# Mutating a nanobody against a dienelactone hydrolase domain-containing protein

The target, a bacterial dienelactone hydrolase domain-containing protein: MNDFFAAVEFLMSRERTTGKVGITGFCYGGGVANAAAVAYPELAAAVPFYGRQPTDAEVARIRAPLLLHYAAQDERVNAGWPAYEAALKAQHTVYQAYVYPGTNHGFHNDSTSRYDKAAATLAWDRTIEWFRRHLV

The starting nanobody: QLQLVESGGGLVQPGGSLRLSCEASGFTFSLTDMGWYRQAPGKQRELVAFIYVRLKTWYADSVKGRFTISRDNAKNTVYLQMNSLRPEDTAIYYCAAQITYGGIAEAYWGKGTPVTVSS

The two are predicted to dock like this:
Amino acid sequence: MNDFFAAVEFLMSRERTTGKVGITGFCYGGGVANAAAVAYPELAAAVPFYGRQPTDAEVARIRAPLLLHYAAQDERVNAGWPAYEAALKAQHTVYQAYVYPGTNHGFHNDSTSRYDKAAATLAWDRTIEWFRRHLV
Amino acid sequence: QLQLVESGGGLVQPGGSLRLSCEASGFTFSLTDMGWYRQAPGKQRELVAFIYVRLKTWYADSVKGRFTISRDNAKNTVYLQMNSLRPEDTAIYYCAAQITYGGIAEAYWGKGTPVTVSS
Repeated sequence: MNDFFAAVEFLMSRERTTGKVGITGFCYGGGVANAAAVAYPELAAAVPFYGRQPTDAEVARIRAPLLLHYAAQDERVNAGWPAYEAALKAQHTVYQAYVYPGTNHGFHNDSTSRYDKAAATLAWDRTIEWFRRHLV
Repeated sequence: QLQLVESGGGLVQPGGSLRLSCEASGFTFSLTDMGWYRQAPGKQRELVAFIYVRLKTWYADSVKGRFTISRDNAKNTVYLQMNSLRPEDTAIYYCAAQITYGGIAEAYWGKGTPVTVSS
């Protein structure tokens, strides 16, 4: 069983038997999830949704396995992915990334017109499975 | 060379059934999430049904209870059983695979198979 701790734009999950902690976040909170992975190498998993990417120097500090969700129509955020991926590969960081067809920045937020139920459900299912794999 | 070949589309009366098939090659099918999208003329493409490697499924609200997605890893084939068809199901149906290139998974889909539901 996981204890879940939430802030305005992100969630942290702590697995009760292992004490391992994961973070996920959306938009600005996606940037927070990336930043947390940089700042807290003991983090067991991080799952940024359409978040601002760290610099190459910052990526070198990441130890957590990353699951990254990007919207197909998100040019500013997605422009940062090639550099982030190159840095992740150079550091041999464990990661998996997805781009969701037909979606915009904020596709997981069910309070806006950008909400995409199909993509939000798929991304969340993958997020929960990532936490189950890496926090247990 | 990656291929997704859809078949089984056609003309059917309302209330009828069709079974779509998608034969895949050029990637490790048993490790790949699969789905069916559709696109009606003048409309955006929408995800209809999705099946994970671990066999969990997802359906759009508009097709729940009428459509069933399944997969046969031995045949590298994903299926869409479409029952109780309605005129609003008329669309080109695309098989989709979540293919990873360079560490990012993107949807790749075939040429599509047309489905027309009409009297």

The site has two main parts. The target strand from Tyr95 to Val99 pairs with the nanobody's CDR3 loop, while the target helix carrying Ala118, Thr121, Leu122, Asp125 and Arg126 faces CDR1, CDR2 and nearby framework residues.

All structures and binding outcomes here are computer predictions, not measurements. Numbering is sequential along each chain, not an antibody scheme. Mutations are always in the nanobody, and each design is compared with its parent, the best design so far.

## Gly103 to Tyr, Ala105 to Leu

What happens when two small CDR3 residues grow?

Prediction: Computed binding goes down. In the parent, both use their backbones, Gly103 hydrogen bonding to target Glu85 and Ala105 to target Ala97 and Val99. The design has no reliable pose, so crowding is only a guess.

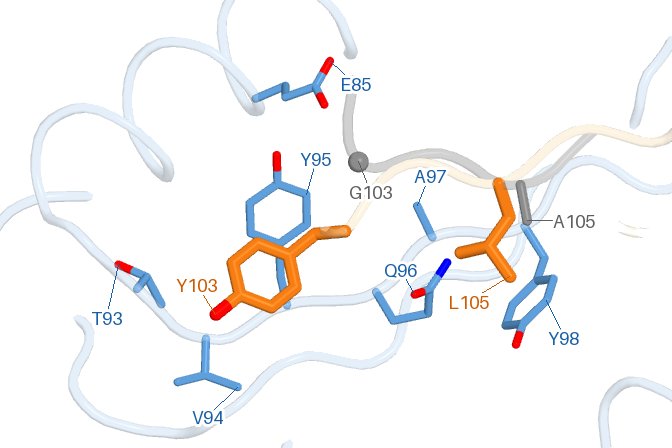
Gly103 to Tyr and Ala105 to Leu on the parent's pose, with old side chains gray, new ones orange and target residues, including Glu85 and Ala97, blue. Each close-up shows one of several predicted models, with close polar atoms joined by dashes; a bond that most other predictions lack is treated as absent in the text.

## Gly102 to Gln, Ile104 to Phe

How does CDR3 respond to an added amide and ring?

Prediction: The design scores far below the parent. Ile104 had rested against target Trp81, Ala97, Tyr98 and Val99, while nanobody Gly102 only grazed the target. Without a trustworthy pose, the cause stays open.

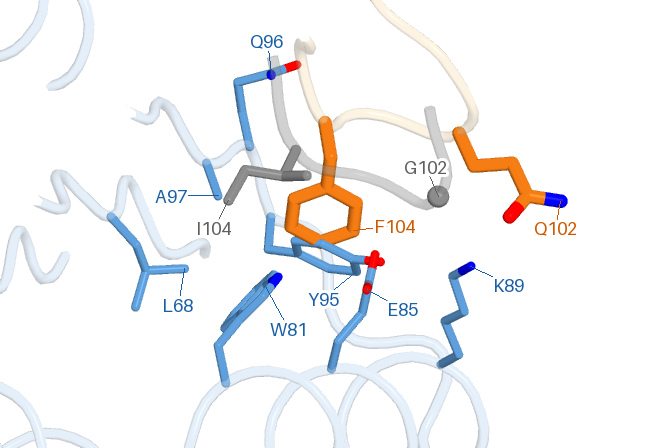
Gly102 to Gln and Ile104 to Phe on the parent's pose, near target Trp81, Glu85 and Lys89.

## Trp58 to Phe

What does a smaller aromatic do in CDR2?

Prediction: The modelled interaction gets much weaker. Trp58 covered target Ala118, Thr121 and Leu122, and the new design cannot be placed confidently. Phenylalanine's lack of a polar group may matter.

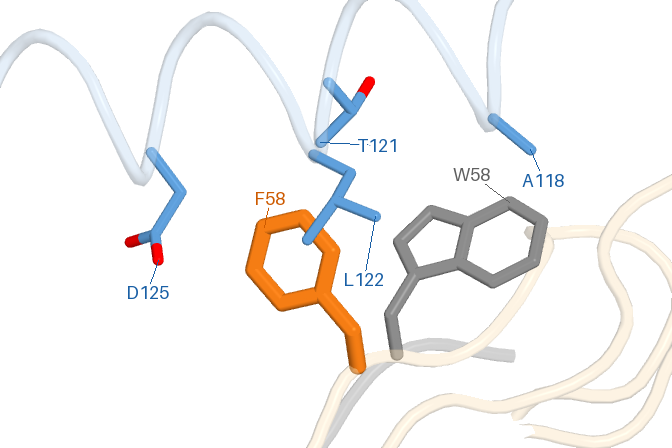
Trp58 to Phe beside target Ala118, Thr121 and Leu122.

## Arg54 to Met

What follows from removing this CDR2 charge?

Prediction: Computed binding drops. Arg54 formed a salt bridge with target Glu129, whereas neutral methionine finds no lasting contact, which probably explains the loss.

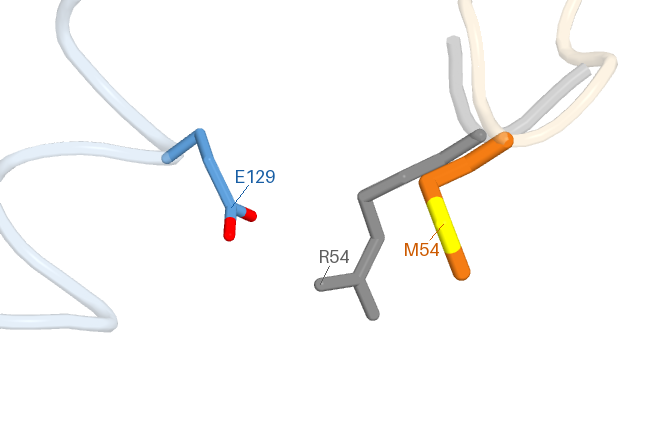
Arg54 to Met near target Glu129.

## Trp58 to Tyr

How does a phenol compare with an indole?

Prediction: This design scores above the parent and replaces it. Tyr58 lies against the same target residues, Ala118, Thr121 and Leu122, so the contacts do not explain the gain. Unlike phenylalanine, both tyrosine and tryptophan can donate a hydrogen bond, which may suit this spot.

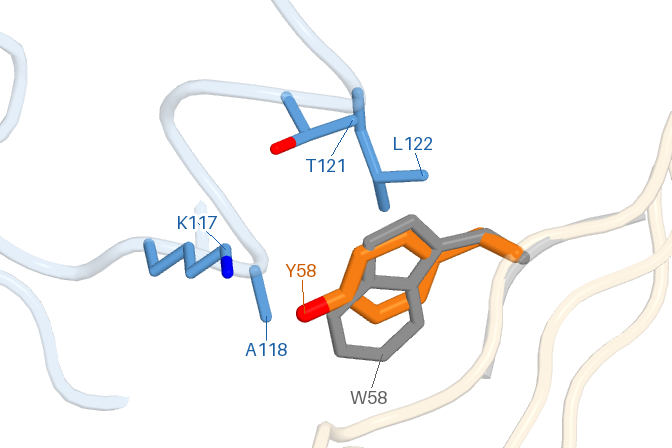
Trp58 to Tyr beside target Ala118, Thr121 and Leu122.

## Ile104 to Leu

Does moving a side chain's branch point matter?

Prediction: Computed binding goes up, and Leu104 is carried forward. Both isomers contact target Trp81, Ala97, Tyr98 and Val99. Leucine, branching farther from the backbone, may fit this hydrophobic patch more comfortably.

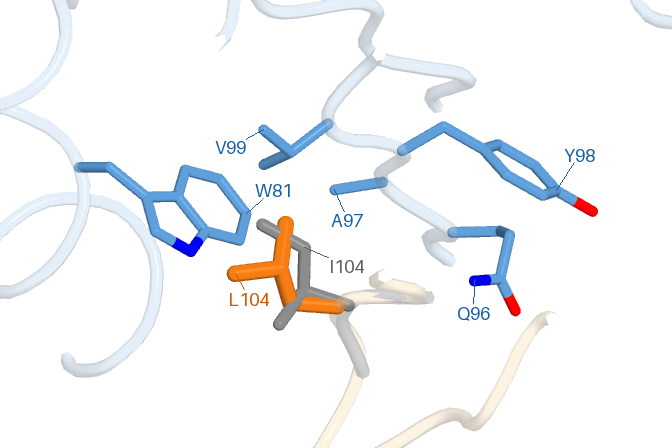
Ile104 to Leu among target Trp81, Ala97, Tyr98 and Val99.

## Gly103 to Gln

What if this glycine gains a polar side chain?

Prediction: The modelled interaction gets weaker. Gln103 keeps glycine's backbone hydrogen bonds to target Gln96 and Ala97 and adds contact with target Tyr95. However, the bond to target Glu85 disappears, as does nanobody Tyr52's contact with target Arg126, and these losses may outweigh the addition.

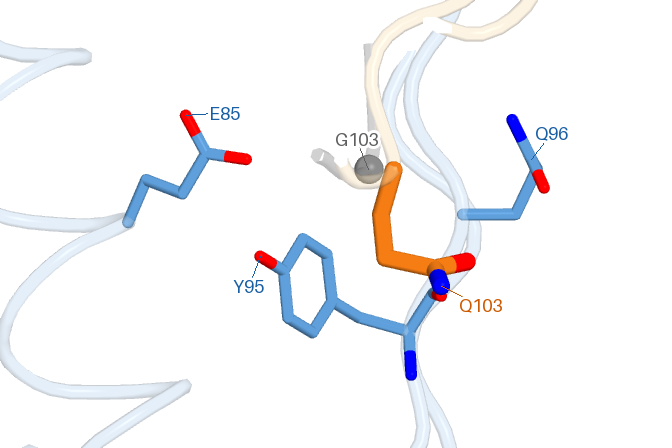
Gly103 to Gln near target Glu85, Tyr95 and Gln96.

## Thr100 to Leu, Gly103 to Trp

How does a more hydrophobic CDR3 fare?

Prediction: It scores far below the parent. Thr100 only brushed target Gln96, while Gly103 bonded to target Glu85, Gln96 and Ala97. Tryptophan might disturb that pairing, but no dependable pose emerges, and either mutation could be responsible.

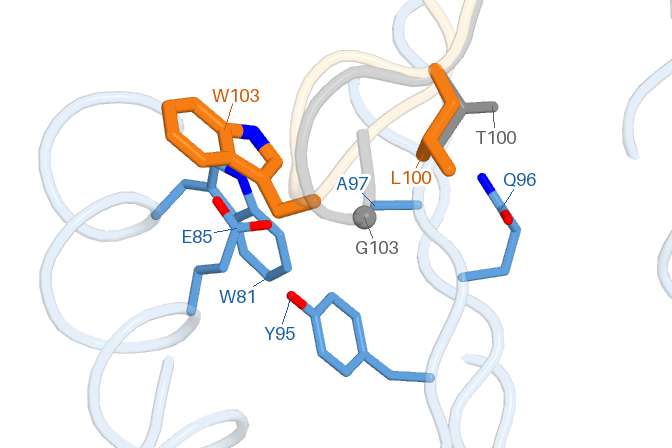
Thr100 to Leu and Gly103 to Trp on the parent's pose, near target Glu85, Tyr95 and Gln96.

## Tyr52 to Leu, Gln98 to Glu

What comes of removing a CDR2 ring while adding a CDR3 acid?

Prediction: The modelled interaction gets stronger, and both mutations join the parent. Glu98 forms a salt bridge with target Arg126 and leans on target Tyr98, residues that glutamine hardly reached. Leu52 gives up tyrosine's contacts with target Asp125 and Arg126 and only skims target Leu122.

Elsewhere, framework Tyr37 and Gln44 engage target Pro101 and Gly102 respectively, while nanobody Leu47, Tyr58 and Leu104 each lose some packing. The new charge pair plausibly helps, but neither mutation is tested alone.

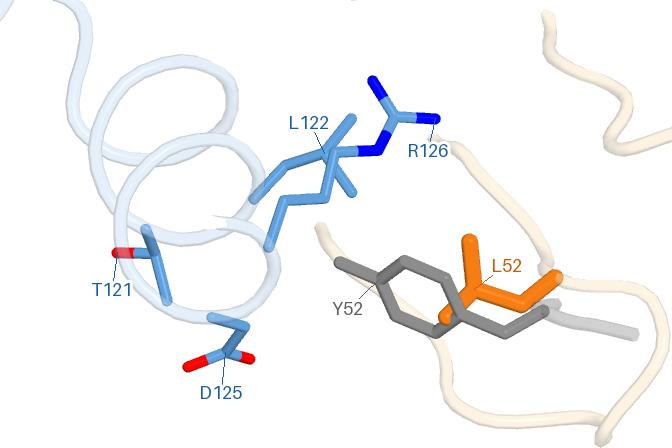
Tyr52 to Leu beside target Leu122, Asp125 and Arg126.

## Tyr58 to Val, Leu104 to Trp

What if one contact residue shrinks while another grows?

Prediction: Computed binding goes down. Val58 still meets the target helix but lacks the hydrogen bond that Tyr58 now makes to target Asp125. Nanobody Gln44 also loses its hydrogen bond. Trp104 reaches additionally to target Tyr70, apparently without compensating.

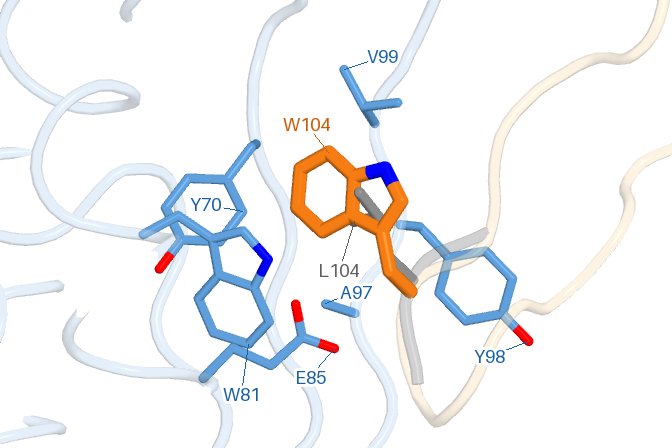
Leu104 to Trp among target Tyr70, Trp81, Ala97 and Val99.

## Tyr58 to Asn

How does a small polar residue compare with tyrosine?

Prediction: Computed binding falls sharply. Asn58 retains target Thr121 but loses Leu122 and Asp125, and nanobody Gln44 loses its hydrogen bond. Although new contacts form elsewhere, polarity without a ring seems insufficient here.

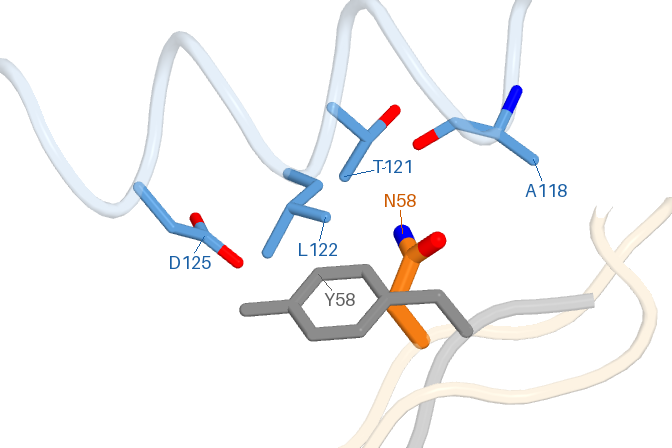
Tyr58 to Asn beside target Thr121, Leu122 and Asp125.

## Gly103 to Arg

What does a long, positive side chain do here?

Prediction: The design scores about level with the parent, which is kept. Arg103 preserves the backbone bonds to target Gln96 and Ala97 and loses the one to Glu85. It lies against target Tyr95 and hydrogen bonds to that residue's backbone, perhaps offsetting the loss in a way glutamine does not.

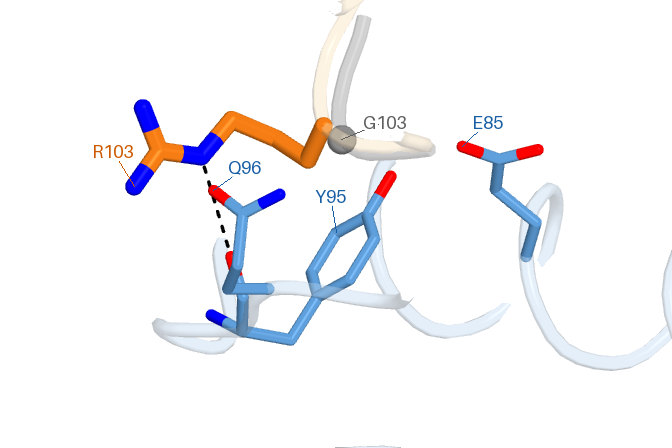
Gly103 to Arg near target Glu85, Tyr95 and Gln96.

## Phe50 to Ile, Ala105 to Val

What is the effect of two beta-branched replacements?

Prediction: The modelled interaction weakens. Val105 keeps alanine's strand contacts, but Ile50 scarcely reaches target Leu122, where Phe50 rested. Nanobody Glu98 also loses its contacts with target Tyr98 and Arg126. Either mutation could contribute.

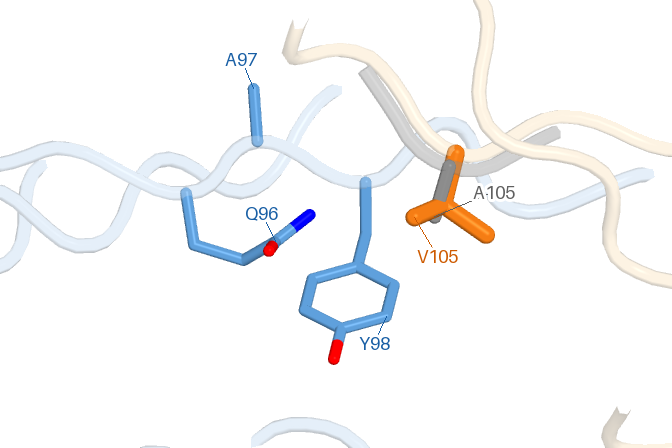
Ala105 to Val beside target Gln96, Ala97 and Tyr98.

## Ala107 to Ser

What does a hydroxyl do at this CDR3 position?

Prediction: Computed binding is essentially unchanged, and the parent stays. Both residues make only glancing contact with target Pro101, so there is probably little to gain or lose.

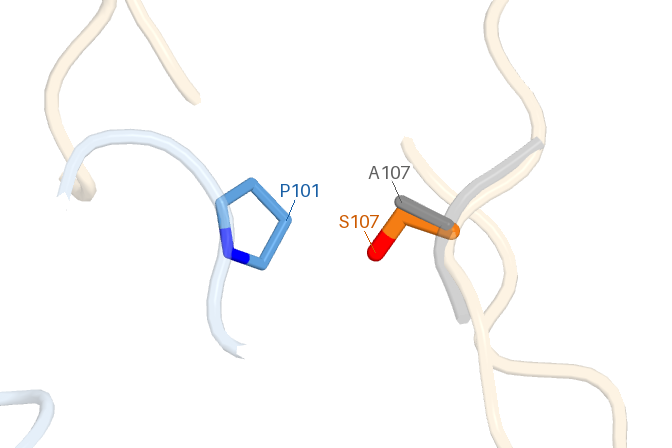
Ala107 to Ser near target Pro101.

## Tyr58 to Ile, Glu98 to Arg

What happens when ring removal accompanies a charge reversal?

Prediction: The design scores far below the parent. It has no convincing pose, but isoleucine cannot reproduce Tyr58's hydrogen bond to target Asp125, and Arg98 might repel target Arg126, glutamate's former partner.

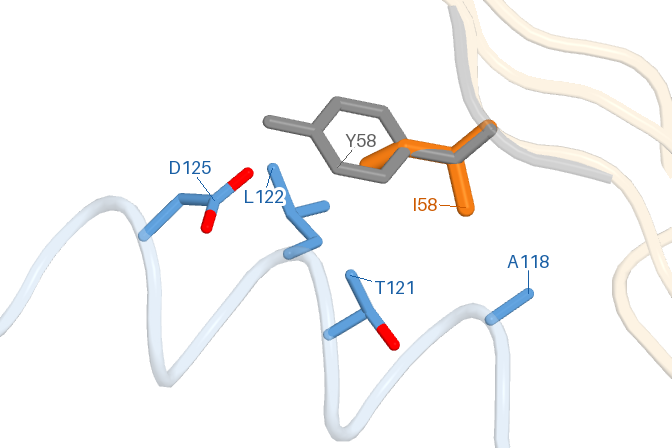
Tyr58 to Ile on the parent's pose, beside target Thr121, Leu122 and Asp125.

## Leu52 to Trp, Ala107 to Val

What if two lightly engaged residues get larger?

Prediction: The modelled interaction becomes much weaker. Trp52 and Val107 turn marginal contacts into packing against target Leu122 and Pro101 respectively. Yet nanobody Tyr58 loses its hydrogen bond to target Asp125, and Gln44 leaves target Gly102. The added bulk may shift the whole interface.

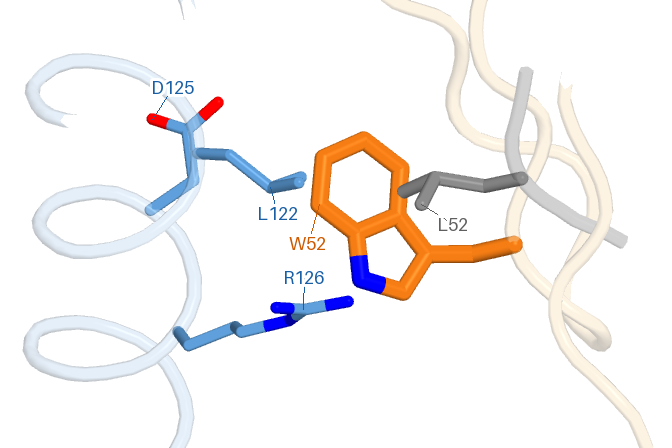
Leu52 to Trp beside target Leu122, Asp125 and Arg126.

## Asp33 to Thr, Tyr58 to Ile

How do less polar residues fare opposite the helix?

Prediction: Computed binding goes down steeply. Thr33 loses aspartate's salt bridge with target Arg126, while Ile58 contacts target Ala118, Thr121 and Leu122 but not Asp125. Both polar losses may matter, though their shares are unknown.

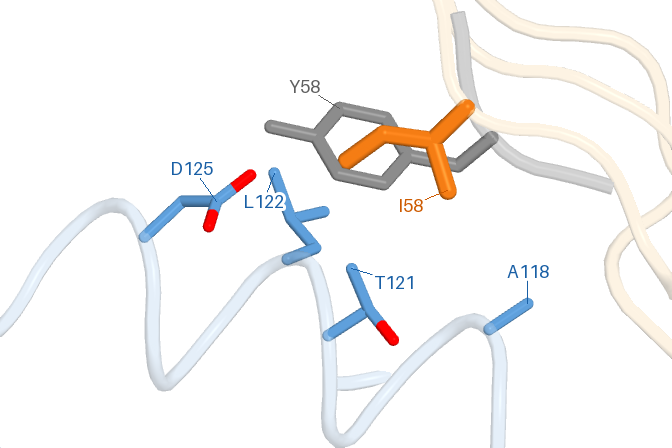
Tyr58 to Ile beside target Ala118, Thr121, Leu122 and Asp125.

## Phe50 to Leu

How does an aliphatic side chain compare with this ring?

Prediction: The design scores below the parent. Leu50 loses most of phenylalanine's contact with target Leu122, and nanobody Tyr58 no longer packs against target Asp125. As with isoleucine, the shorter reach is a plausible cause.

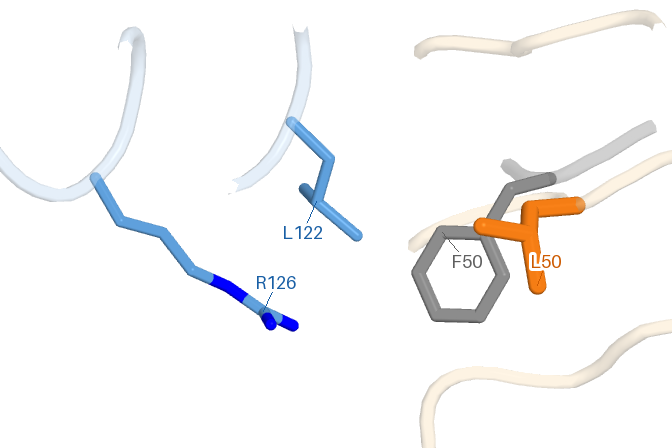
Phe50 to Leu near target Leu122 and Arg126.

## The final design

The best design overall carries Tyr52 to Leu, Trp58 to Tyr, Gln98 to Glu and Ile104 to Leu. It scores far above the start, with a confidently predicted interface.

Its sequence: QLQLVESGGGLVQPGGSLRLSCEASGFTFSLTDMGWYRQAPGKQRELVAFILVRLKTYYADSVKGRFTISRDNAKNTVYLQMNSLRPEDTAIYYCAAEITYGGLAEAYWGKGTPVTVSS

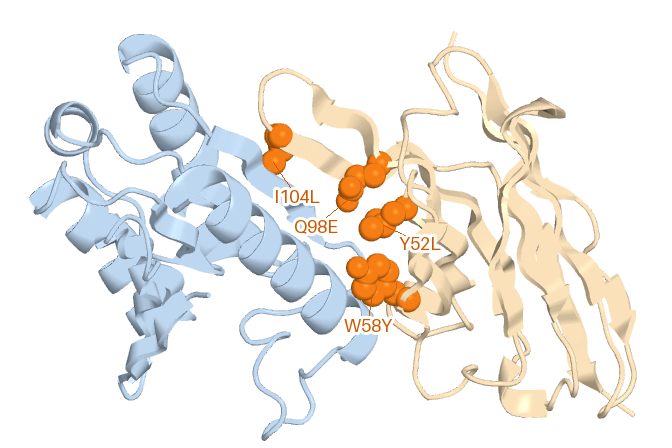
The final complex, with the target pale blue, the nanobody pale orange and side chains that differ from the start as orange spheres.

## What this target wants from a binder

Along the target helix, the predictions favor nanobody Phe50 against Leu122 and nanobody Tyr58, whose ring covers Thr121 and Leu122 while it hydrogen bonds to Asp125. They also favor acids at nanobody positions 33 and 98 facing target Arg126, though both are varied only alongside other mutations. At position 54, arginine is preferred to methionine, although its salt bridge is not among the final contacts.

Along the target strand, the predictions favor backbone pairing through nanobody Gly103 and Ala105, with Leu104 against target Trp81, Ala97 and Val99. Arginine is tolerated at position 103 and serine at 107.

They argue against phenylalanine or nonaromatic replacements at position 58, smaller aliphatics at 50, glutamine at 103, and the tested pairs that put large rings at 103 or 104 or tryptophan at 52. Extra packing that comes with lost hydrogen bonds often fails to raise computed binding.